The target is a bacterial GNAT family N-acetyltransferase.

Target sequence: MIQLARQDQEIEHCFAVMRQLRPHLQADAFVATVRAQMAEGYQLAYLRNGDAIACVAGFRIQRTLVAGKSLYIDDLATDETIRSRGHGAAMMAWLRQLAVAEGCGEIHLDSGVQRHRAHRFYLNRNMDIVAHHFSELLKHD

Starting nanobody, with both chains numbered sequentially: QVQLVESGGALVQPGGSLRLSCAASGFTLSDAVMRWYRQAPGKEREWVAGMVNDIGYTSYEDSVKGRFTISRDDARNTVYLQMNSLKPEDTAVYYCNVYLKRDYWGQGTQVTVSS

Predicted structure:
């Protein structure tokens, strides 16, 4: 069963899986950090398997000049101890249905060049590689 | 085999209410993403509301939020759009849509909001 996290306790329960993707996150700041991002449009979904969280997804519905209305996936993580049980595929299907219901024309994500299994996963779901992601670290005092 | 038939469109005064129906056949509503669109004269068809049947997700275009409600009756295989506090700018042909690997459309029902 996949649901949107709305209560602080639901957000908190996502931490153990999310930190596997984002190891810099701190447990005592996670809920506040997610809430601050939710004020800017971030949404958090989780797949429950019994009392455990098996997969989490952070995403946004956004409008840009280039893509119109679209769903962007910021984070997608499956619990490593139960990986390869179809939880990532279920979350992707759920996000696609949500994007369609929202009137989005596209669903987007970026995946680090080192994440070869993730690349195969997305390509097998008929996603295309459409751009390169460029970044520059900026120094500030 | 997939068929959508809208009904319930009418002429109403500003502030009035209407309930549109979309009778579906050829698929089960519980497996579908259902949407309402509308098209005003001379404009492109625009999304109005959507519903994912994975329990209770609904979404609305900003201008109709709080006034329109999408719902369904699985026994009648019918989707509804309850439209309250209607305004002249809501005048359009309203289309029911289902996404099942591709889009399927009904023929539309005319809603006119005028004094």
């Amino acid at each position: 069963m996949i649901q949107l996290a709305r209560q602080d306790q639901e957000i908190e329960h996502c931490f153990a899986v999310m930190r596997q993707l984002r190891p810099h996150l701190q447990a005592d700041a996670f809920v506040a950090t997610v809430r601050a991002q939710m004020a800017e449009g971030y949404q958090l979904a989780y797949l429950r398997n019994g009392d455990a969280i098996a997969c989490v997804a952070g995403f946004r519905i956004q409008r840009t000049l280039v893509a119109g209305k679209s769903l962007y996936i910021d984070d997608l993580a499956t619990d490593e101890t139960i990986r390869s049980r179809g939880h990532g595929a279920a979350m992707m299907a759920w996000l696609r249905q949500l994007a369609v219901a929202e009137g989005c024309g596209e669903i987007h994500l970026d995946s680090g060049v080192q994440r070869h299994r993730a690349h195969r996963f997305y390509l097998n779901r008929n996603m295309d590689i459409v751009a390169h992601h460029f970044s520059e670290l900026l120094k500030h005092d | 085999q997939v068929q959508l038939v809208e009904s319930g469109g009418a002429l109403v005064q500003p502030g009035g209410s209407l309930r549109l129906s979309c009778a579906a056949s050829g698929f089960t509503l519980s497996d579908a993403v259902m949407r309402w669109y509308r098209q005003a004269p001379g404009k492109e068809r625009e999304w109005v509301a959507g519903m994912v049947n994975d329990i209770g997700y609904t979404s609305y275009e900003d201008s109709v939020k709080g006034r329109f409600t999408i719902s369904r009756d699985d026994a009648r295989n019918t989707v509804y759009l309850q439209m309250n506090s209607l305004k002249p700018e809501d005048t359009a042909v309203y289309y029911c849509n289902v996404y099942l690997k591709r889009d399927y459309w009904g023929q539309g029902t005319q809603v006119t909001v005028s004094s």

All structures and changes in binding described here are computed, not measured.

Substituting V to A at position 52 and Y to W at position 99 improves the binder's predicted affinity. The starting design has no reliable docking geometry. Now A52, in CDR2, rests against target Q97, and W99, in CDR3, lies on target R96 and V100. The broad indole plausibly suits these helical side chains, though either substitution could be responsible. This candidate becomes the running best.

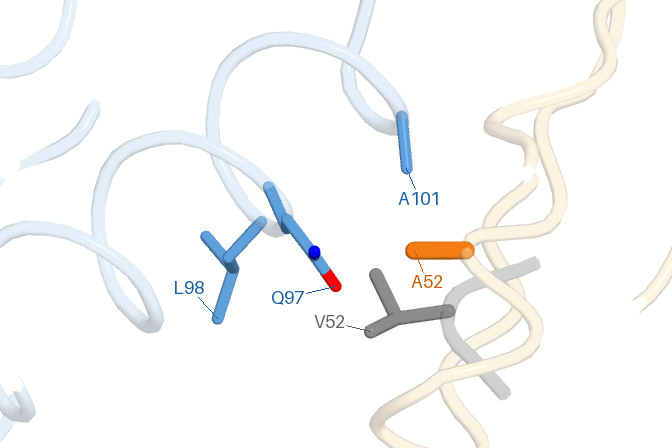
V to A at position 52 beside target Q97, L98 and A101, with the old side chain gray, the new one orange and target residues blue. These views use one predicted model apiece and draw its polar contacts as dashes; the text counts only contacts that most of the models share.

With M to Y at position 51 and I to W at position 55, the candidate is predicted to perform far worse than the running best. M51 only grazes target A101, but I55 nestles against target W94, Q97 and L98. The aromatic replacements may be too bulky, and no dependable pose remains.

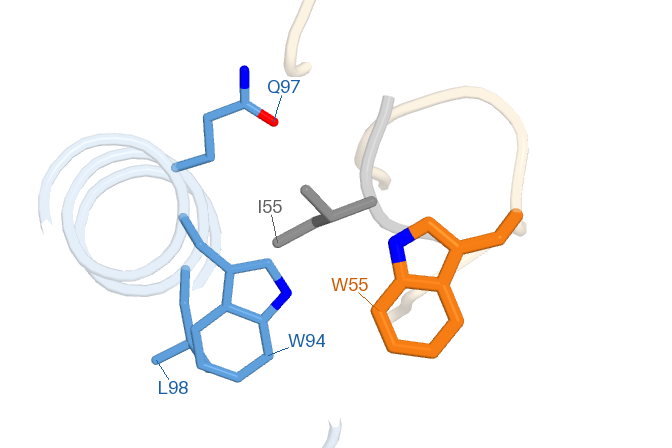
I to W at position 55, overlaid on the earlier pose, with target W94, Q97 and L98.

The complex bearing R to K at position 35 and I to A at position 55 is likely far looser, and its geometry is uncertain. R35, in CDR1, presses on target V100 and hydrogen-bonds to its backbone. Lysine has fewer ways to donate such a bond, while alanine probably gives up much of the nonpolar contact of I55.

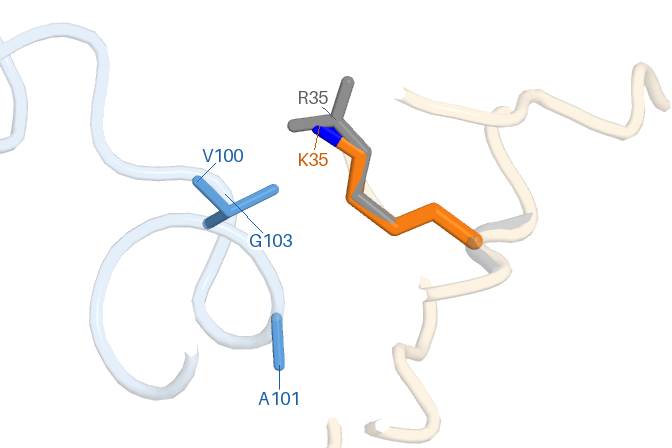
R to K at position 35, overlaid on the earlier pose, with target V100, A101 and G103.

For S to Y at position 59, predicted binding is much lower. The binder's S59 sits against target E102 and hydrogen-bonds to it. Tyrosine also has a hydroxyl, but its ring probably carries that group too far out, and the nanobody no longer docks convincingly.

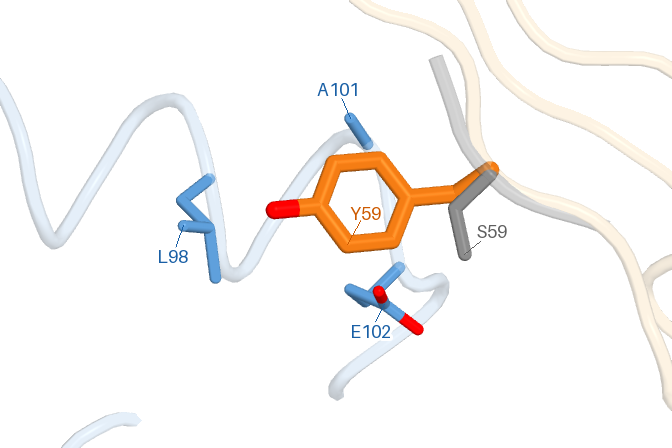
S to Y at position 59, overlaid on the earlier pose, with target L98, A101 and E102.

Substituting L to K at position 100 greatly improves predicted affinity. Neither residue makes lasting contact with the target from this CDR3 position, so the contacts do not explain the gain. K100 is carried forward in the running best.

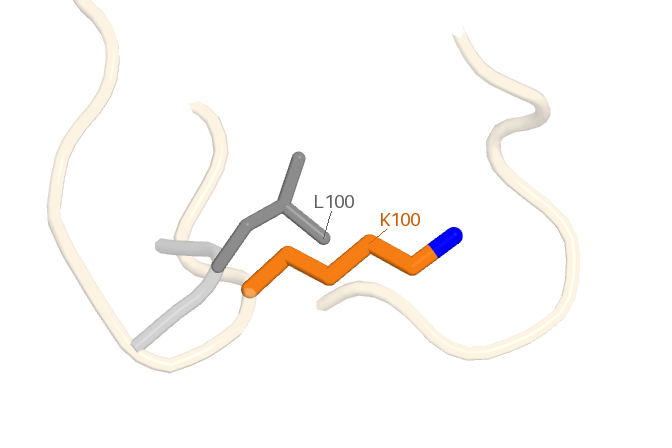
L to K at position 100, with no target residue near enough to draw.

The candidate with D to T at position 54 is expected to perform worse than the running best. D54 merely brushes target Q97, whereas T54 hydrogen-bonds to it. However, binder S59 loses its packing against target E102, which may outweigh the new bond. D54 stays.

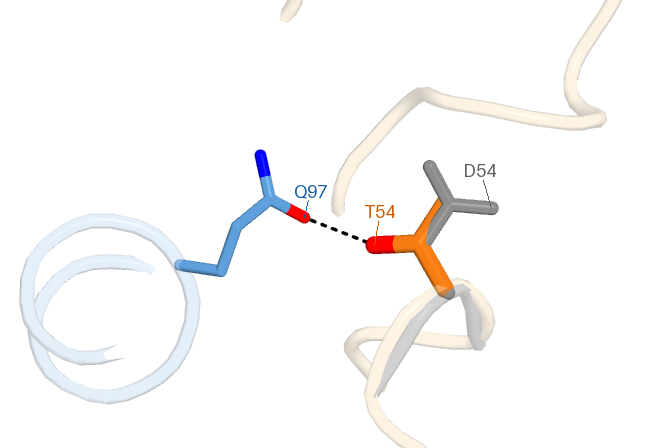
D to T at position 54, with target Q97.

With G to F at position 50, A to Y at 52, Y to H at 57 and W to V at 99, the complex is likely much looser. No clear pose emerges. Rings replace small residues next to target A101 and Q97, and valine offers target R96 and V100 less surface. Also removed is Y57, which lies across target L98, A101 and E102 and hydrogen-bonds to E102.

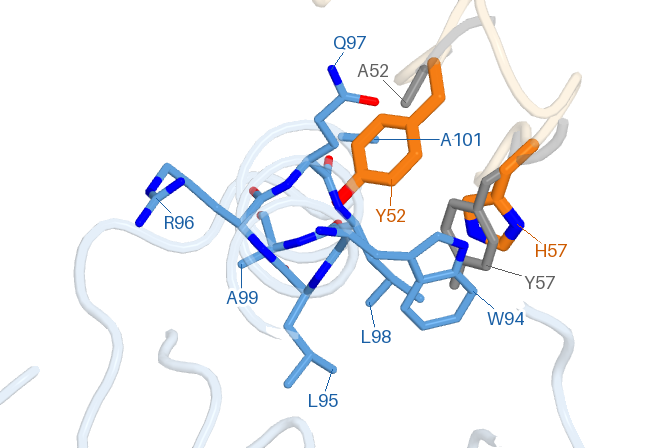
A to Y at position 52 and Y to H at 57, overlaid on the earlier pose, with target W94 through A99 and A101.

For M to A at position 34, D to T at 54, T to I at 58 and K to G at 101, computed binding is higher. T54 again hydrogen-bonds to target Q97, while the other positions have no persistent target contact before or after. Since T54 alone was unfavorable, its companions seem to matter, perhaps by adjusting the loops. All four enter the running best.

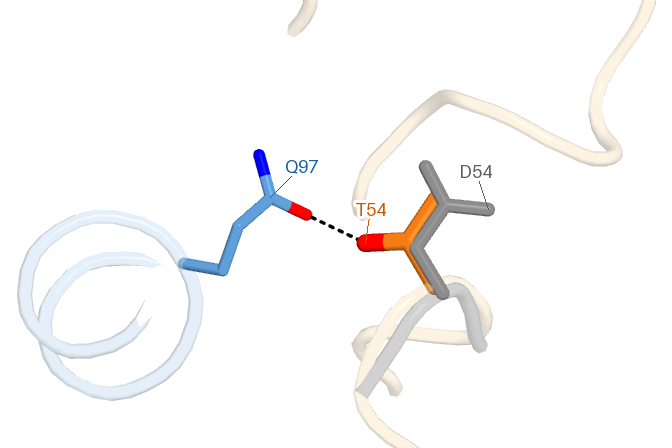
D to T at position 54, with target Q97.

Substituting R to F at position 35 and Y to H at position 57 sharply weakens predicted affinity and leaves the docking unresolved. Phenylalanine cannot take over arginine's bond to the backbone of target V100. Histidine is shorter than tyrosine and may not span target L98 and E102 as well.

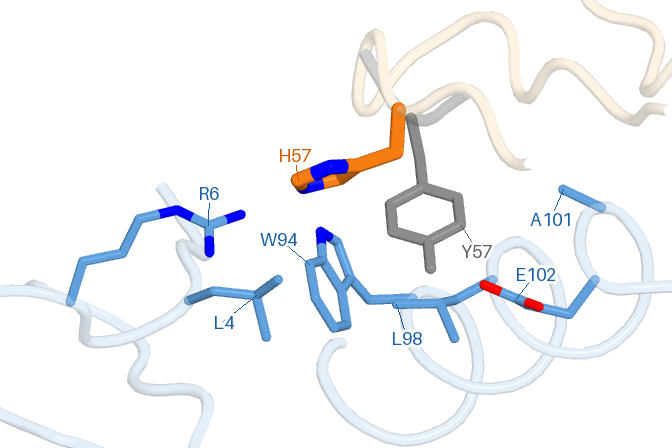
Y to H at position 57, overlaid on the earlier pose, with target L4, W94, L98, A101 and E102.

The candidate with R to K at position 35 and G to A at position 50 performs far worse than the running best in prediction. K35 preserves the packing and backbone bond at target V100. A50 leans on target A101, which glycine only skims, and binder V33 gains contact with target Q97. Yet framework residue W47 loses its bond to the backbone of target A101 and its packing on A101 and E102. The added methyl may displace it, although that substitution is not tested alone.

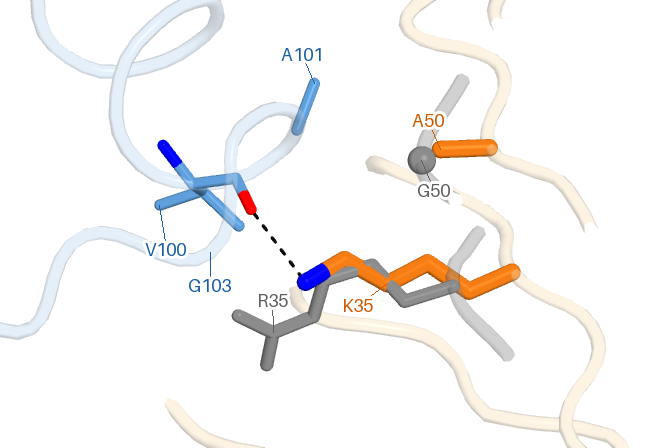
R to K at position 35 and G to A at 50, with target V100, A101 and G103.

With R to N at position 35, A to M at 52, Y to E at 57 and S to K at 59, the complex is likely far looser. It has no trustworthy pose. Asparagine may fall short of target V100, methionine may crowd target Q97, and E57 would bring like charge toward target E102. Any attraction between K59 and that glutamate appears insufficient.

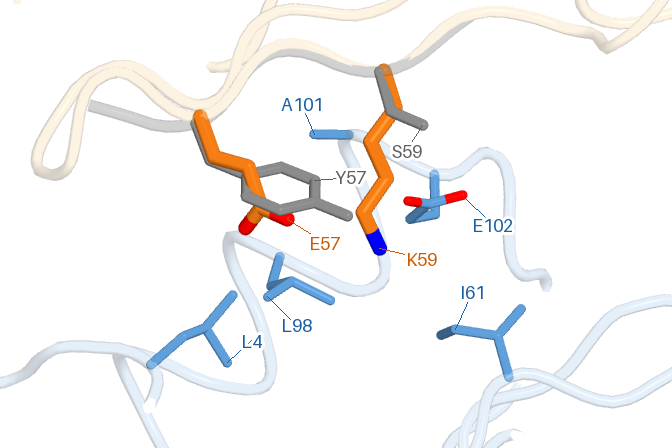
Y to E at position 57 and S to K at 59, overlaid on the earlier pose, with target L4, L98, A101 and E102.

For A to S at position 52, predicted binding is much lower. Serine replaces alanine's packing on target Q97 with a hydrogen bond. Meanwhile binder T54 loses its own bond to Q97, and binder W47 its packing on target A101. The new hydroxyl seems to compete for a partner that is already engaged.

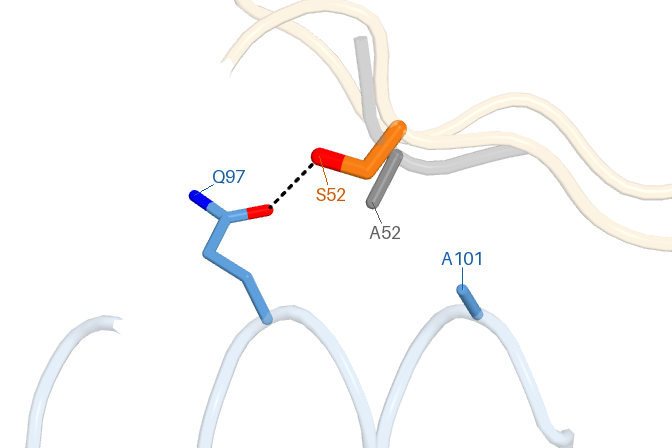
A to S at position 52, with target Q97 and A101.

Substituting R to K at position 35, G to A at 50, M to A at 51 and A to P at 52 greatly weakens predicted affinity. The binder's placement becomes doubtful. The first two were already unfavorable together, and the others trim a side chain near target A101 and may distort CDR2 beside target Q97.

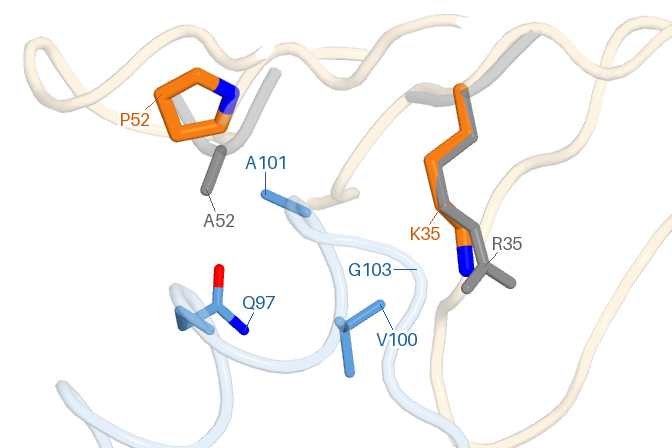
R to K at position 35 and A to P at 52, overlaid on the earlier pose, with target Q97, V100, A101 and G103.

The candidate with V to P at position 33, R to H at 35, G to H at 50 and I to K at 55 is predicted to perform far worse, without a settled pose. V33, R35 and G50 all face target V100 or A101, so that patch must adapt to several new shapes. K55 would also put charge against the nonpolar target W94 and L98.

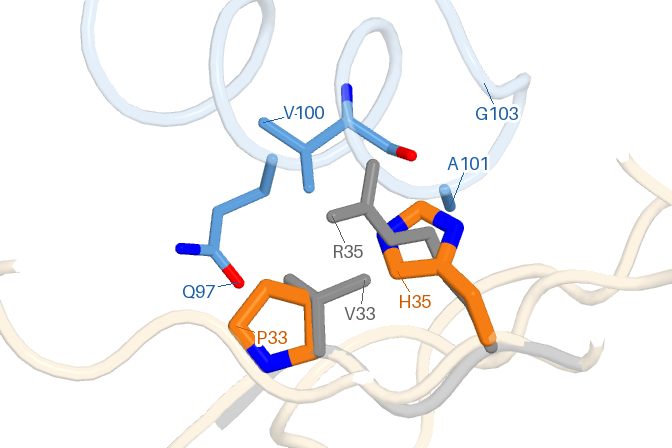
R to H at position 35 and V to P at 33, overlaid on the earlier pose, with target Q97, V100, A101 and G103.

With R to K at position 35, T to I at 54, Y to K at 57 and S to A at 59, the complex is likely looser. K35, I54 and A59 still touch target V100, Q97 and E102 respectively, I54 only lightly, but their hydrogen bonds are gone. K57 keeps contact with target L98, loses A101 and forms a salt bridge with E102. That charge pairing may soften the loss without repaying it.

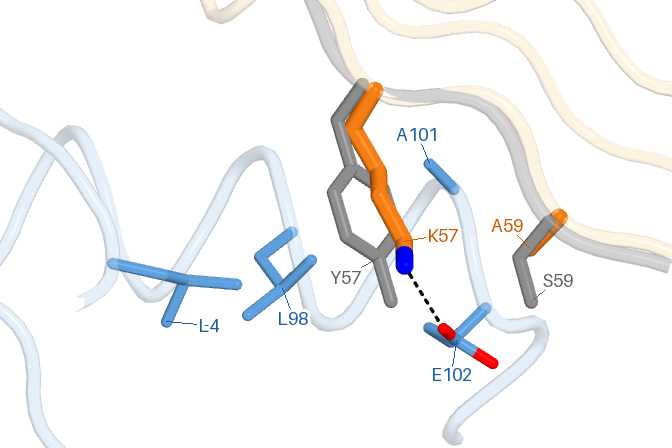
Y to K at position 57 and S to A at 59, with target L4, L98, A101 and E102.

For Y to P at position 57, computed binding is far lower, and no credible pose is found. Proline has neither the reach to cover target L98 and A101 nor a donor for target E102, and it may also strain the backbone.

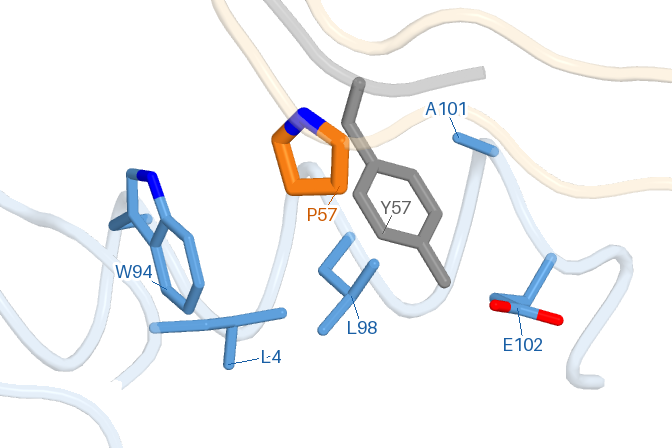
Y to P at position 57, with target L4, W94, L98, A101 and E102.

Substituting R to T at position 35 and G to N at position 50 strongly weakens predicted affinity, leaving the binding mode undefined. Threonine is probably too short to reach the backbone of target V100, and asparagine adds polar bulk beside target A101.

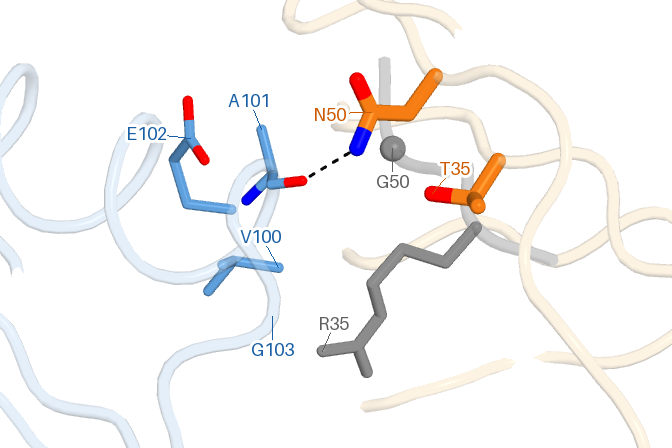
G to N at position 50 and R to T at 35, overlaid on the earlier pose, with target V100, A101, E102 and G103.

The candidate with Y to N at position 57 is expected to perform far worse than the running best. N57 still touches target L98, but no longer meets A101 or E102. Contact with target Q97 also shifts from binder A52 to V33. Polarity without tyrosine's length and surface appears inadequate here.

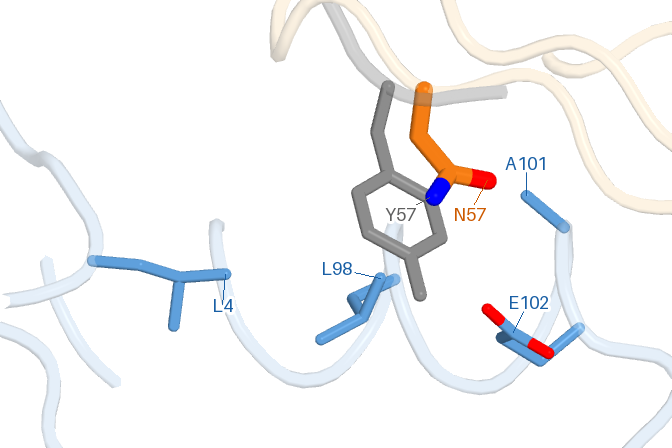
Y to N at position 57, with target L4, L98, A101 and E102.

The best design overall carries A34, A52, T54, I58, W99, K100 and G101. It is predicted to bind far better than the starting nanobody, with a confidently modelled interface.

Final sequence: QVQLVESGGALVQPGGSLRLSCAASGFTLSDAVARWYRQAPGKEREWVAGMANTIGYISYEDSVKGRFTISRDDARNTVYLQMNSLKPEDTAVYYCNVWKGRDYWGQGTQVTVSS

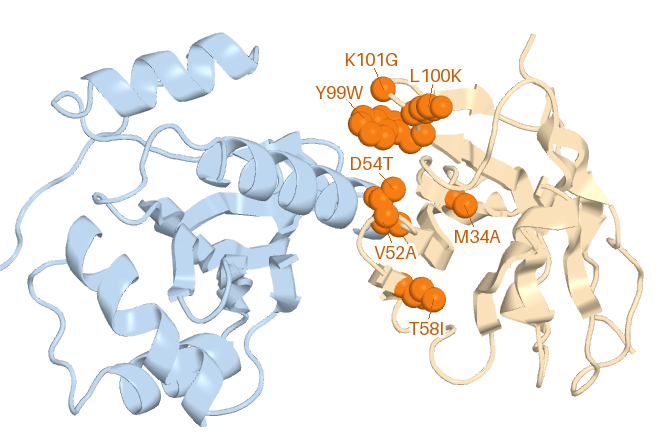
The whole final complex, with the target pale blue, the binder pale orange and side chains that differ from the start as orange spheres.

The predictions favor a binder that covers the target helix from W94 to E102 with close nonpolar packing and well-placed hydrogen bonds. Binder Y57 has the clearest support, supplying a ring for target L98 and A101 and a hydrogen bond to E102. Beside it, a small hydroxyl-bearing residue at 59 engages the same glutamate, and a small nonpolar one at 52 fits against target Q97.

The favored design also lays I55 on target W94, Q97 and L98, V33 on target V100 and A101, and W99 on target R96 and V100. Its R35 and W47 bond to the backbone of target V100 and A101, with glycine retained at 50. These preferences are less certain, because none is tested alone. Binder T54 appears only in a favorable combination, and K100 helps without any steady target contact.

The predictions disfavor bulk at binder positions 50, 52 and 59, shorter side chains at 57, and replacing R35. They also discourage adding a hydrogen bond or contact at the expense of those its neighbors already make.